# Reshaping a nanobody against a winged helix-turn-helix regulator

The starting design was a nanobody resting mainly on the helices of its target, a winged helix-turn-helix transcriptional regulator from Pirellulales. Every structure and binding effect described here was computed, and none was measured.

Target sequence: MSEEAAGKETDLGRWEERARLLRTIAQPIRLMILESLCEGPQCVADINALIAIPQPHLSQHIAALREAKLIACHVNGSLRCYYILKPTLVRRLIRLLSAEHAERERDRAAVIREARRRRESRGPKPGSANRTGG

Starting nanobody: QVQLVESGGGLVQAEGSLRLSCLVSGDISGFGIMGWYRQAPGKQREFVARIFSSGFKNYADSVRGRFTISKDNSKKTLYLQMGSLQPEDTAVYYCRLILGDEYWGQGTQVTVSS

Computed backbone of the complex, before any changes:
């Protein structure tokens, strides 16, 4: 990544990381694991009991969430217990996904009028912006 | 915004049955983890039953085989069917929802007379 791209507020590198995070969690089983951990830490046997899939498949999902630094593990003796590493992010994400989001269609003319206003407020405007022929 | 309202409590004789309901309201498009907890006088609130998004259910040992948790997504309602009730089941029963954050209802009183 170039030094100039890394210095921008909206740099591509930051959005690449966000996109990678979204790709990691865009899987029903992984979302269900995160949801269950919102209740509190759970050891692997308890997670497996509530998500009835083969253990190697569950382990792959857990590994992916761990690699993305969304969950972490503590071991005490034979117990392997997971908890959410980024609780604010995960709780807000689950709540947002679980809300109803009404579609809000807008009037075509109103949208075009607003877009024109925004376009006209961006360039040099005085002499050129007021010319009807050009 | 999200609200849980329990109903269906009351006075019942031992060996009787009751069905508790918990109506979920608010801007949600489904359920997270839902459950029932209870608190008897002078005791701490204790887990009774829960149902996960997967449909998997957990029960406390003291109620397994006697209580059944279920939900109706179309009515946004969680249920607890309580059978073979004993005086030890007397408590205020609370509905709980985990949907990112944690939500509780106000509780409904269940009293089992001997």

Residues are numbered sequentially along each chain, without an antibody numbering scheme.

All three of the binder's recognition loops, or CDRs, met the target. In CDR1, Ser29 hydrogen-bonded to the backbone of target Ser98, and Asp27 made a backbone hydrogen bond with target Glu100, bringing two negative charges close together. In CDR2, Phe52 and Phe56 lay against target Leu50, while Ser53 hydrogen-bonded to target Glu35. Arg50 of CDR2 and Arg96 of CDR3 formed salt bridges with target Glu39.

Each round made substitutions in the parent sequence, the best binder so far, and was judged against it.

## Round 1: Met56

With methionine in place of Phe56, the binder plausibly bound the target worse. The CDR2 ring had rested on target Ala49 and Leu50, whereas the variant had no reliable pose. Methionine is also hydrophobic, but its flexible chain may cover this patch less well than a flat ring. The parent sequence stayed.

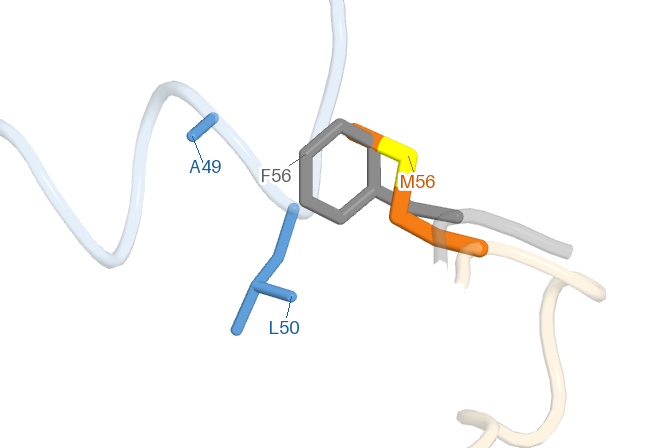
Methionine in place of Phe56 near target Ala49 and Leu50, with the old side chain gray, the new one orange and target residues blue. Dashes in these pictures mark polar contacts in a single prediction; the text follows the consensus of the predictions, so the two can differ.

## Round 2: Leu56 and Ser101

The bottom line on leucine in place of Phe56 and serine in place of Asp101 was much poorer predicted binding. The ring over target Ala49 and Leu50 was gone again, along with a CDR3 acid that grazed target Arg91. No dependable pose emerged, and either loss could have mattered. Neither substitution was kept.

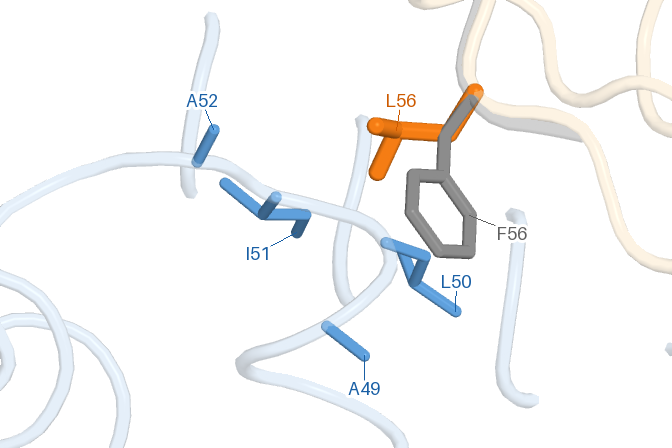
Leucine in place of Phe56, laid onto the parent's pose, near target Ala49 and Leu50.

## Round 3: Ala32 and Trp99

Alanine in place of Gly32 and tryptophan in place of Leu99 appeared to impair modelled binding severely. Binder Gly32 had skimmed target Glu35, and binder Leu99 had leaned on target Ser98. Both substitutions added bulk, so crowding was a possible cause, though the uncertain pose could not confirm it. Both were dropped.

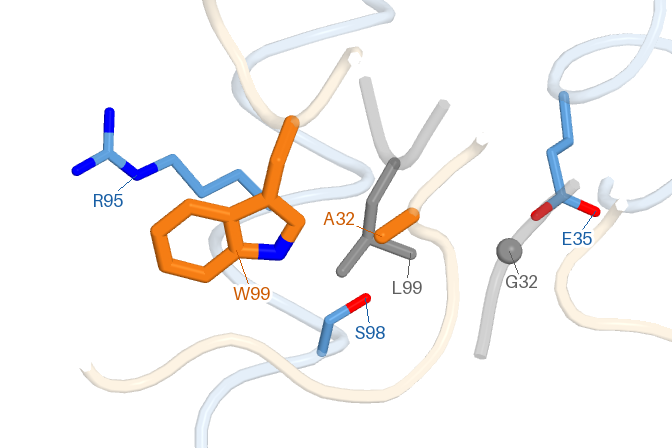
Tryptophan in place of Leu99 and alanine in place of Gly32, with target Glu35, Arg95 and Ser98.

## Round 4: Leu28, Asp29 and Asn101

For leucine in place of Ile28, aspartate in place of Ser29 and asparagine in place of Asp101, the takeaway was that predicted binding deteriorated sharply. Of the original residues, only Ser29 had engaged firmly, bonding to the backbone of target Ser98. An acid there might be repelled by target Glu100, but the unsettled pose left the cause open. The parent sequence stood.

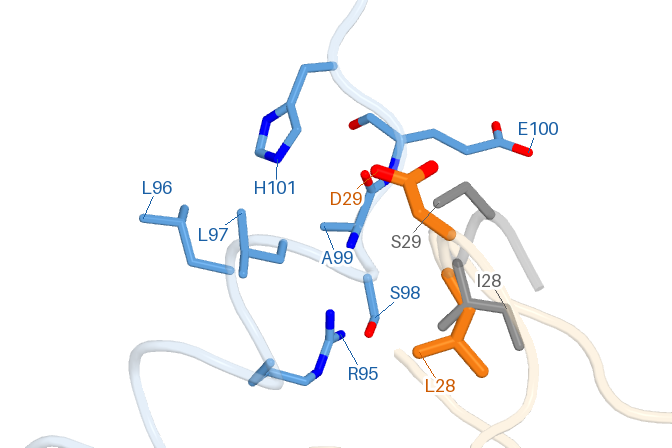
Aspartate in place of Ser29 and leucine in place of Ile28, laid onto the parent's pose, beside target Arg95 through His101.

## Round 5: Leu31 and Ile99

With leucine in place of Phe31 and isoleucine in place of Leu99, the binder plausibly bound the target better. Binder position 31 gave up a faint touch on target Glu35, and the new isoleucine rested on target Ser98 as leucine had. These contacts did not explain the gain. Both substitutions entered the parent sequence.

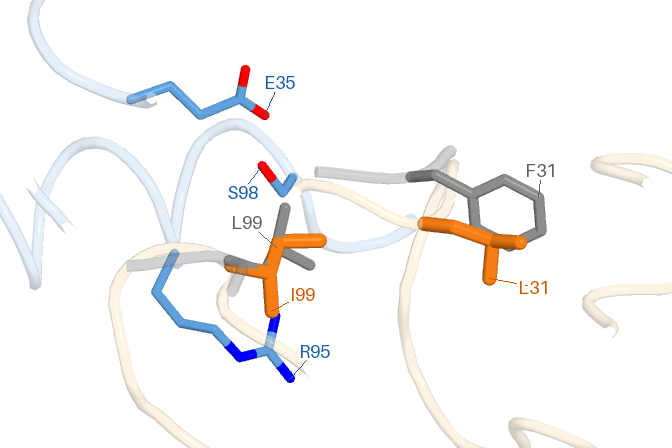
Isoleucine in place of Leu99 and leucine in place of Phe31, with target Glu35, Arg95 and Ser98.

## Round 6: Val28, Leu30 and Asn54

The bottom line on valine in place of Ile28, leucine in place of Gly30 and asparagine in place of Ser54 was improved predicted binding. Binder position 28 remained peripheral. Where glycine had made no lasting contact, Leu30 lay against target Ser98 and hydrogen-bonded to it, backbone to backbone. Binder Asn54 kept serine's bond to the backbone of target Leu50 and also reached target Met32.

Nearby, binder Ser29 gained a hydrogen bond to the backbone of target Ala99 and contact with target Glu100, while binder Ile99 settled against target Arg95. The broader fit probably helped, although no single substitution could be credited. All three were carried forward.

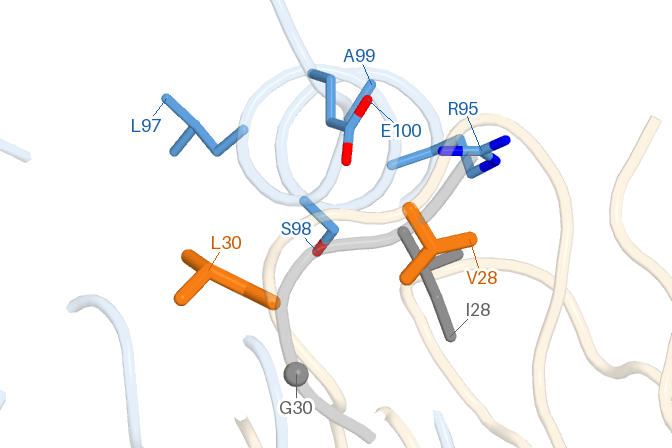
Valine in place of Ile28 and leucine in place of Gly30, near target Arg95 and Leu97 through Glu100.

## Round 7: Pro30, Thr32 and Tyr33

Proline in place of Leu30, threonine in place of Gly32 and tyrosine in place of Ile33 appeared to weaken modelled binding greatly. Proline lacks a backbone NH and might have broken the pairing with target Ser98. The other substitutions enlarged residues near target Glu35, which Ile33 had been covering along with target Glu39. No trustworthy pose resulted, and the set was discarded.

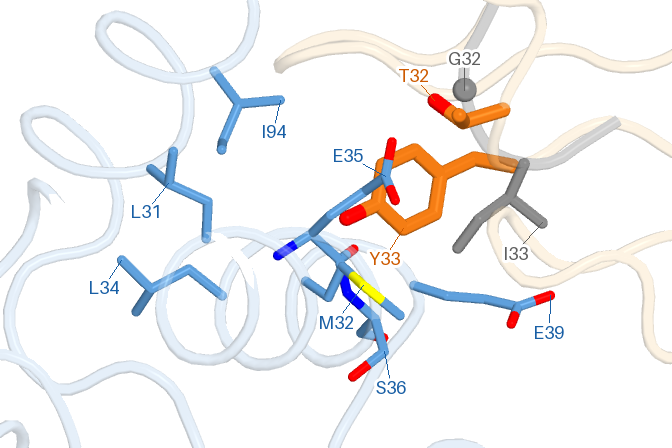
Tyrosine in place of Ile33 and threonine in place of Gly32, laid onto the parent's pose, near target Glu35, Ser36 and Glu39.

## Round 8: Gln98

The takeaway for glutamine in place of Ile98 was that predicted binding improved. In CDR3, isoleucine had pressed against target Cys38 and Glu39. Glutamine preserved the cysteine contact while hydrogen-bonding to target Glu39 and the backbone of target Glu35. Its amide probably suited these polar partners, to which a hydrocarbon offers no hydrogen bonds.

Binder Ile99 also gained a backbone hydrogen bond with target Arg95, and the close approach of like charges between binder Asp27 and target Glu100 disappeared. Gln98 joined the parent sequence.

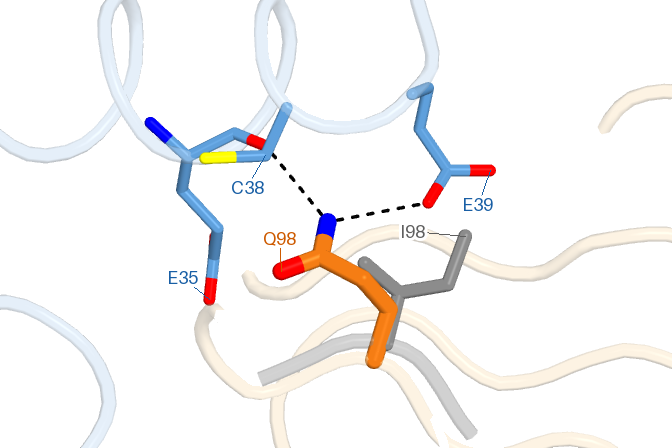
Glutamine in place of Ile98, with target Glu35, Cys38 and Glu39.

## Round 9: Gln99 and Glu100

With glutamine in place of Ile99 and glutamate in place of Gly100, the binder plausibly bound the target far worse. Isoleucine had packed against target Arg95 and Ser98, while glycine brushed target Cys38, Arg91, Ile94 and Arg95. The nearby arginines might seem to invite an acid, yet the variant found no convincing pose. The pair was set aside.

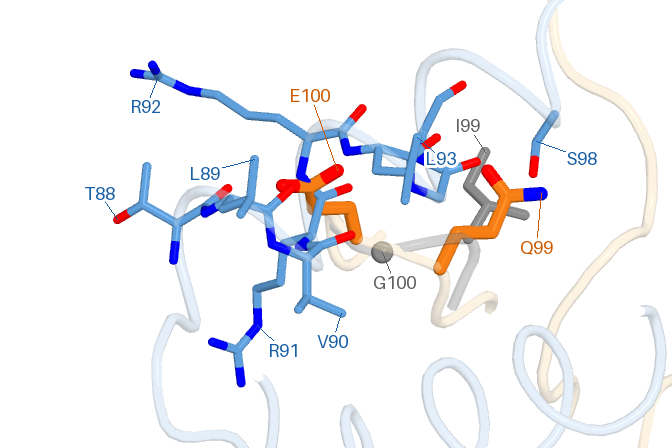
Glutamate in place of Gly100 and glutamine in place of Ile99, laid onto the parent's pose, near target Arg91, Ile94, Arg95 and Ser98.

## Round 10: Ala100

The bottom line on alanine in place of Gly100 was much poorer predicted binding. One added methyl group left the binder without a reliable pose. Glycine may have fitted a tight space beside target Ile94 and Arg95, or allowed a backbone bend that other residues resist. Light contact did not make it dispensable, and it was retained.

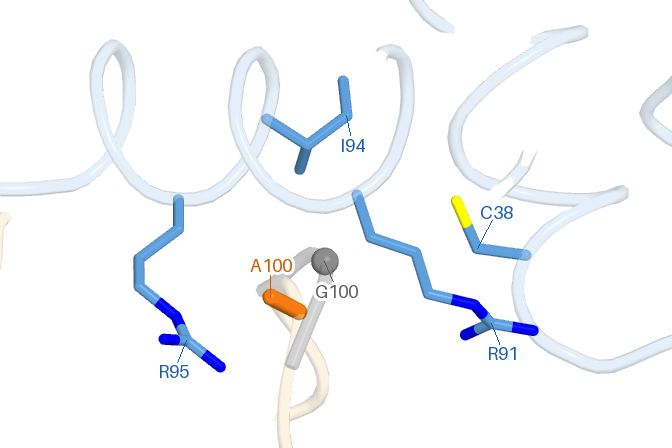
Alanine in place of Gly100, with target Cys38, Arg91, Ile94 and Arg95.

## Round 11: Asn27 and Ala100

Asparagine in place of Asp27 and alanine in place of Gly100 appeared to impair modelled binding heavily. Binder Asp27 had hydrogen-bonded to target Arg95 and Glu100 and touched target Ala99; the variant's placement was uncertain. Because alanine alone had been so costly, little could be learned about asparagine. Neither was adopted.

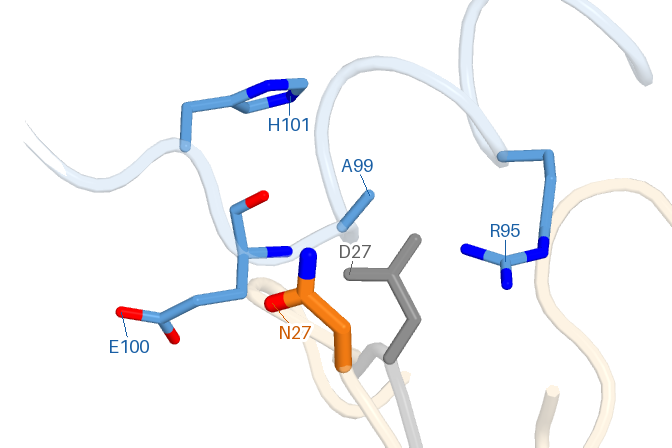
Asparagine in place of Asp27, laid onto the parent's pose, near target Arg95, Ala99 and Glu100.

## Round 12: Asn52

For asparagine in place of Phe52, the takeaway was that predicted binding deteriorated greatly. The ring had packed against target Leu50, which the smaller, polar asparagine only grazed. A new contact between binder Phe56 and target Ala52 did not compensate, suggesting that the leucine needed hydrophobic cover. Phe52 stayed.

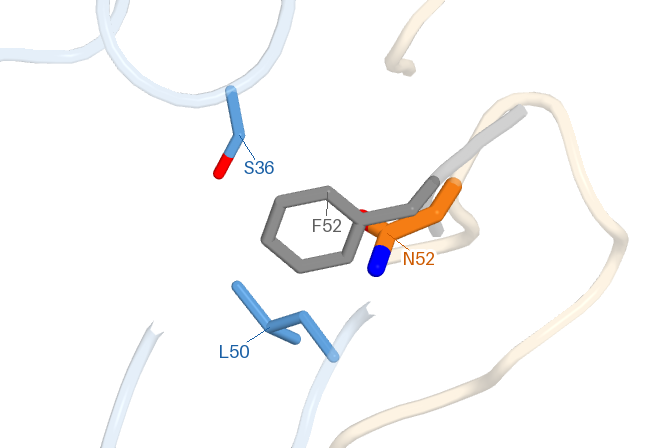
Asparagine in place of Phe52, with target Ser36 and Leu50.

## Round 13: Met30, Thr53 and His100

With methionine in place of Leu30, threonine in place of Ser53 and histidine in place of Gly100, the binder plausibly bound the target much worse. Leu30 had engaged target Ser98, and Ser53 target Glu35, but the variant could not be placed with confidence. Losing the glycine may have been enough, leaving the milder substitutions unjudged. None was kept.

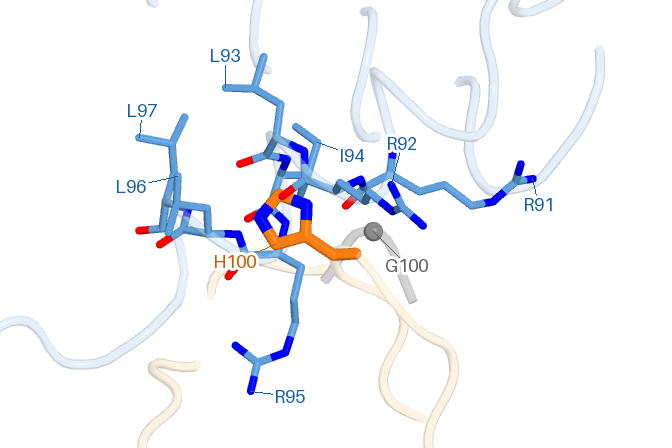
Histidine in place of Gly100, laid onto the parent's pose, beside target Arg91 through Leu97.

## Round 14: Asp29, Glu50 and Asp54

The bottom line on aspartate in place of Ser29, glutamate in place of Arg50 and aspartate in place of Asn54 was far poorer predicted binding. All three added negative charge, including at positions that had touched target Glu100 and formed a salt bridge with target Glu39. Repulsion was a reasonable inference, though no firm pose supported it. The parent sequence was unchanged.

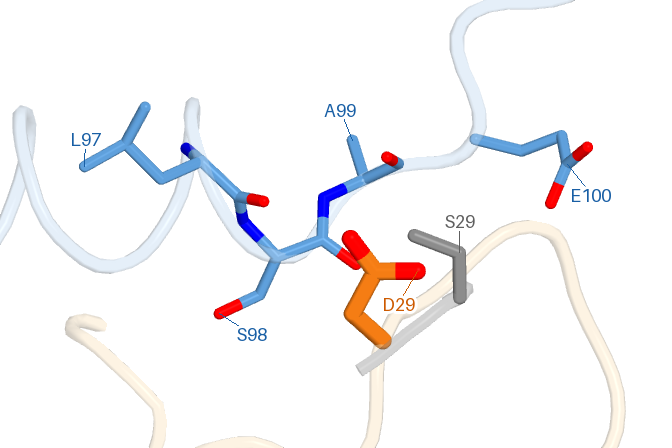
Aspartate in place of Ser29, laid onto the parent's pose, beside target Leu97 through Glu100.

## Round 15: Ser27 and Lys99

Serine in place of Asp27 and lysine in place of Ile99 appeared to cut modelled binding sharply. Both original residues had contacted target Arg95. Removing an acid and adding a base near that arginine may have been unfavorable, but the pose was too doubtful to tell. Both substitutions were dropped.

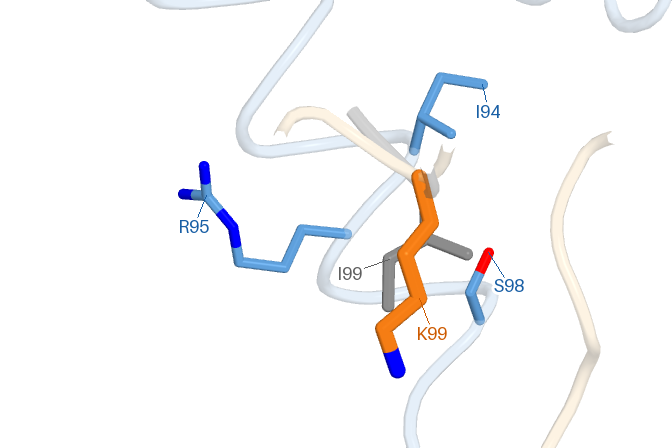
Lysine in place of Ile99, with target Ile94, Arg95 and Ser98.

## Round 16: Tyr29, Ser32 and Lys50

For tyrosine in place of Ser29, serine in place of Gly32 and lysine in place of Arg50, the takeaway was that predicted binding fell steeply. Tyrosine may have crowded serine's bonds to the backbone of target Ser98 and Ala99. The new serine added bulk near target Glu35, and lysine changed the geometry of the charge facing target Glu39. No credible pose separated these possibilities, and the parent sequence remained.

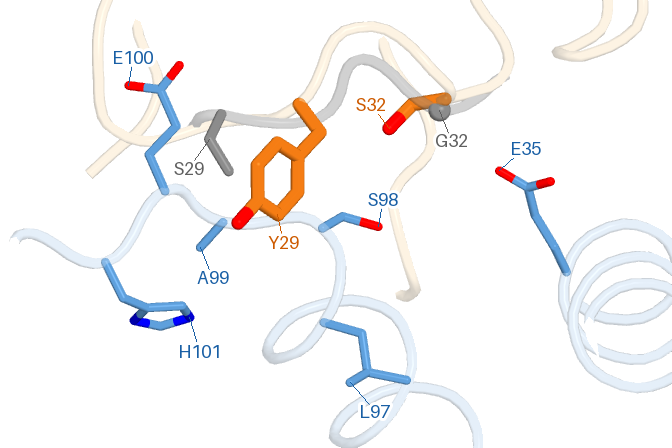
Tyrosine in place of Ser29 and serine in place of Gly32, near target Glu35 and Leu97 through His101.

## Round 17: Tyr28, Tyr56 and Ala101

With tyrosine in place of Val28, tyrosine in place of Phe56 and alanine in place of Asp101, the binder plausibly bound the target far worse. Tyr28 pressed on target Ser98 and Ala99, and Ala101 on target Arg95, where their predecessors had only brushed past. Tyr56 still covered target Ala49 and Leu50. However, binder Asp27 lost its hold on target Arg95, Ala99 and Glu100, perhaps displaced by its larger neighbor. The set was not adopted.

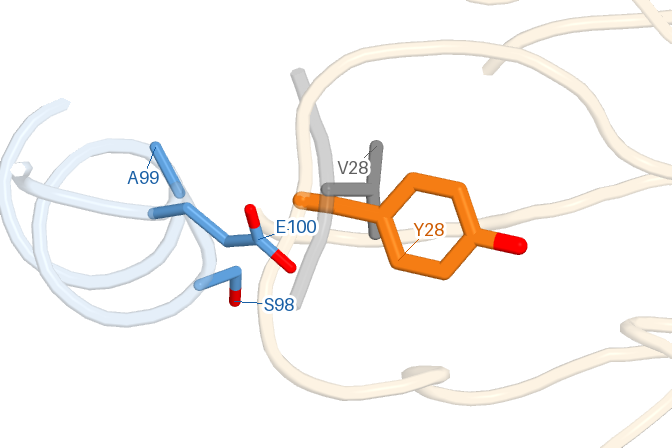
Tyrosine in place of Val28, with target Ser98, Ala99 and Glu100.

## What the target wants from a binder

The best design came from round 8 and carried Val28, Leu30, Leu31, Asn54, Gln98 and Ile99. It was predicted to bind far better than the start, with a confidently modelled interface.

Final nanobody: QVQLVESGGGLVQAEGSLRLSCLVSGDVSLLGIMGWYRQAPGKQREFVARIFSNGFKNYADSVRGRFTISKDNSKKTLYLQMGSLQPEDTAVYYCRLQIGDEYWGQGTQVTVSS

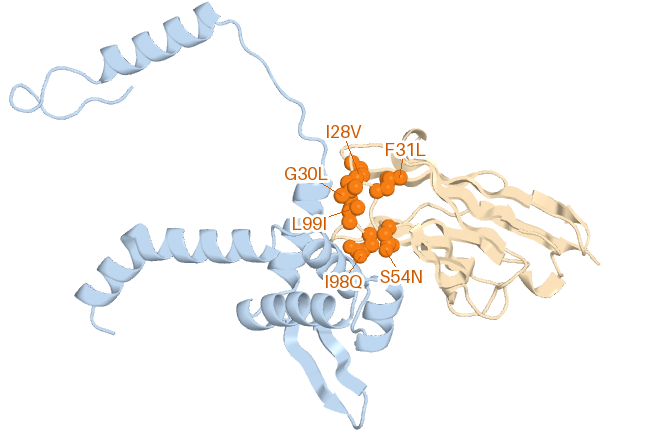
The whole final complex, with the target pale blue, the binder pale orange and side chains that differ from the start as orange spheres.

Around target Glu35 and Glu39, the predictions favored positive charges and hydrogen-bond donors: binder Arg50, Arg96, Ser53 and Gln98, the only gain traced to a single substitution. Over target Ala49 and Leu50, they favored phenylalanine at binder positions 52 and 56, with Asn54 bonding to the target backbone alongside.

From target Arg95 to Glu100, the favored design relied on hydrogen bonds involving backbone atoms, made by binder Asp27, Ser29, Leu30 and Ile99, with the aliphatic side chains supplying packing. Binder Tyr103 also hydrogen-bonded to target Arg95.

The predictions argued most clearly against replacing binder Gly100 or giving up either CDR2 phenylalanine ring. Less certainly, because these substitutions came in groups, they disfavored enlarging binder Ser29 or Gly32, putting bulky or polar residues at binder position 99, and adding acids opposite the target's glutamates.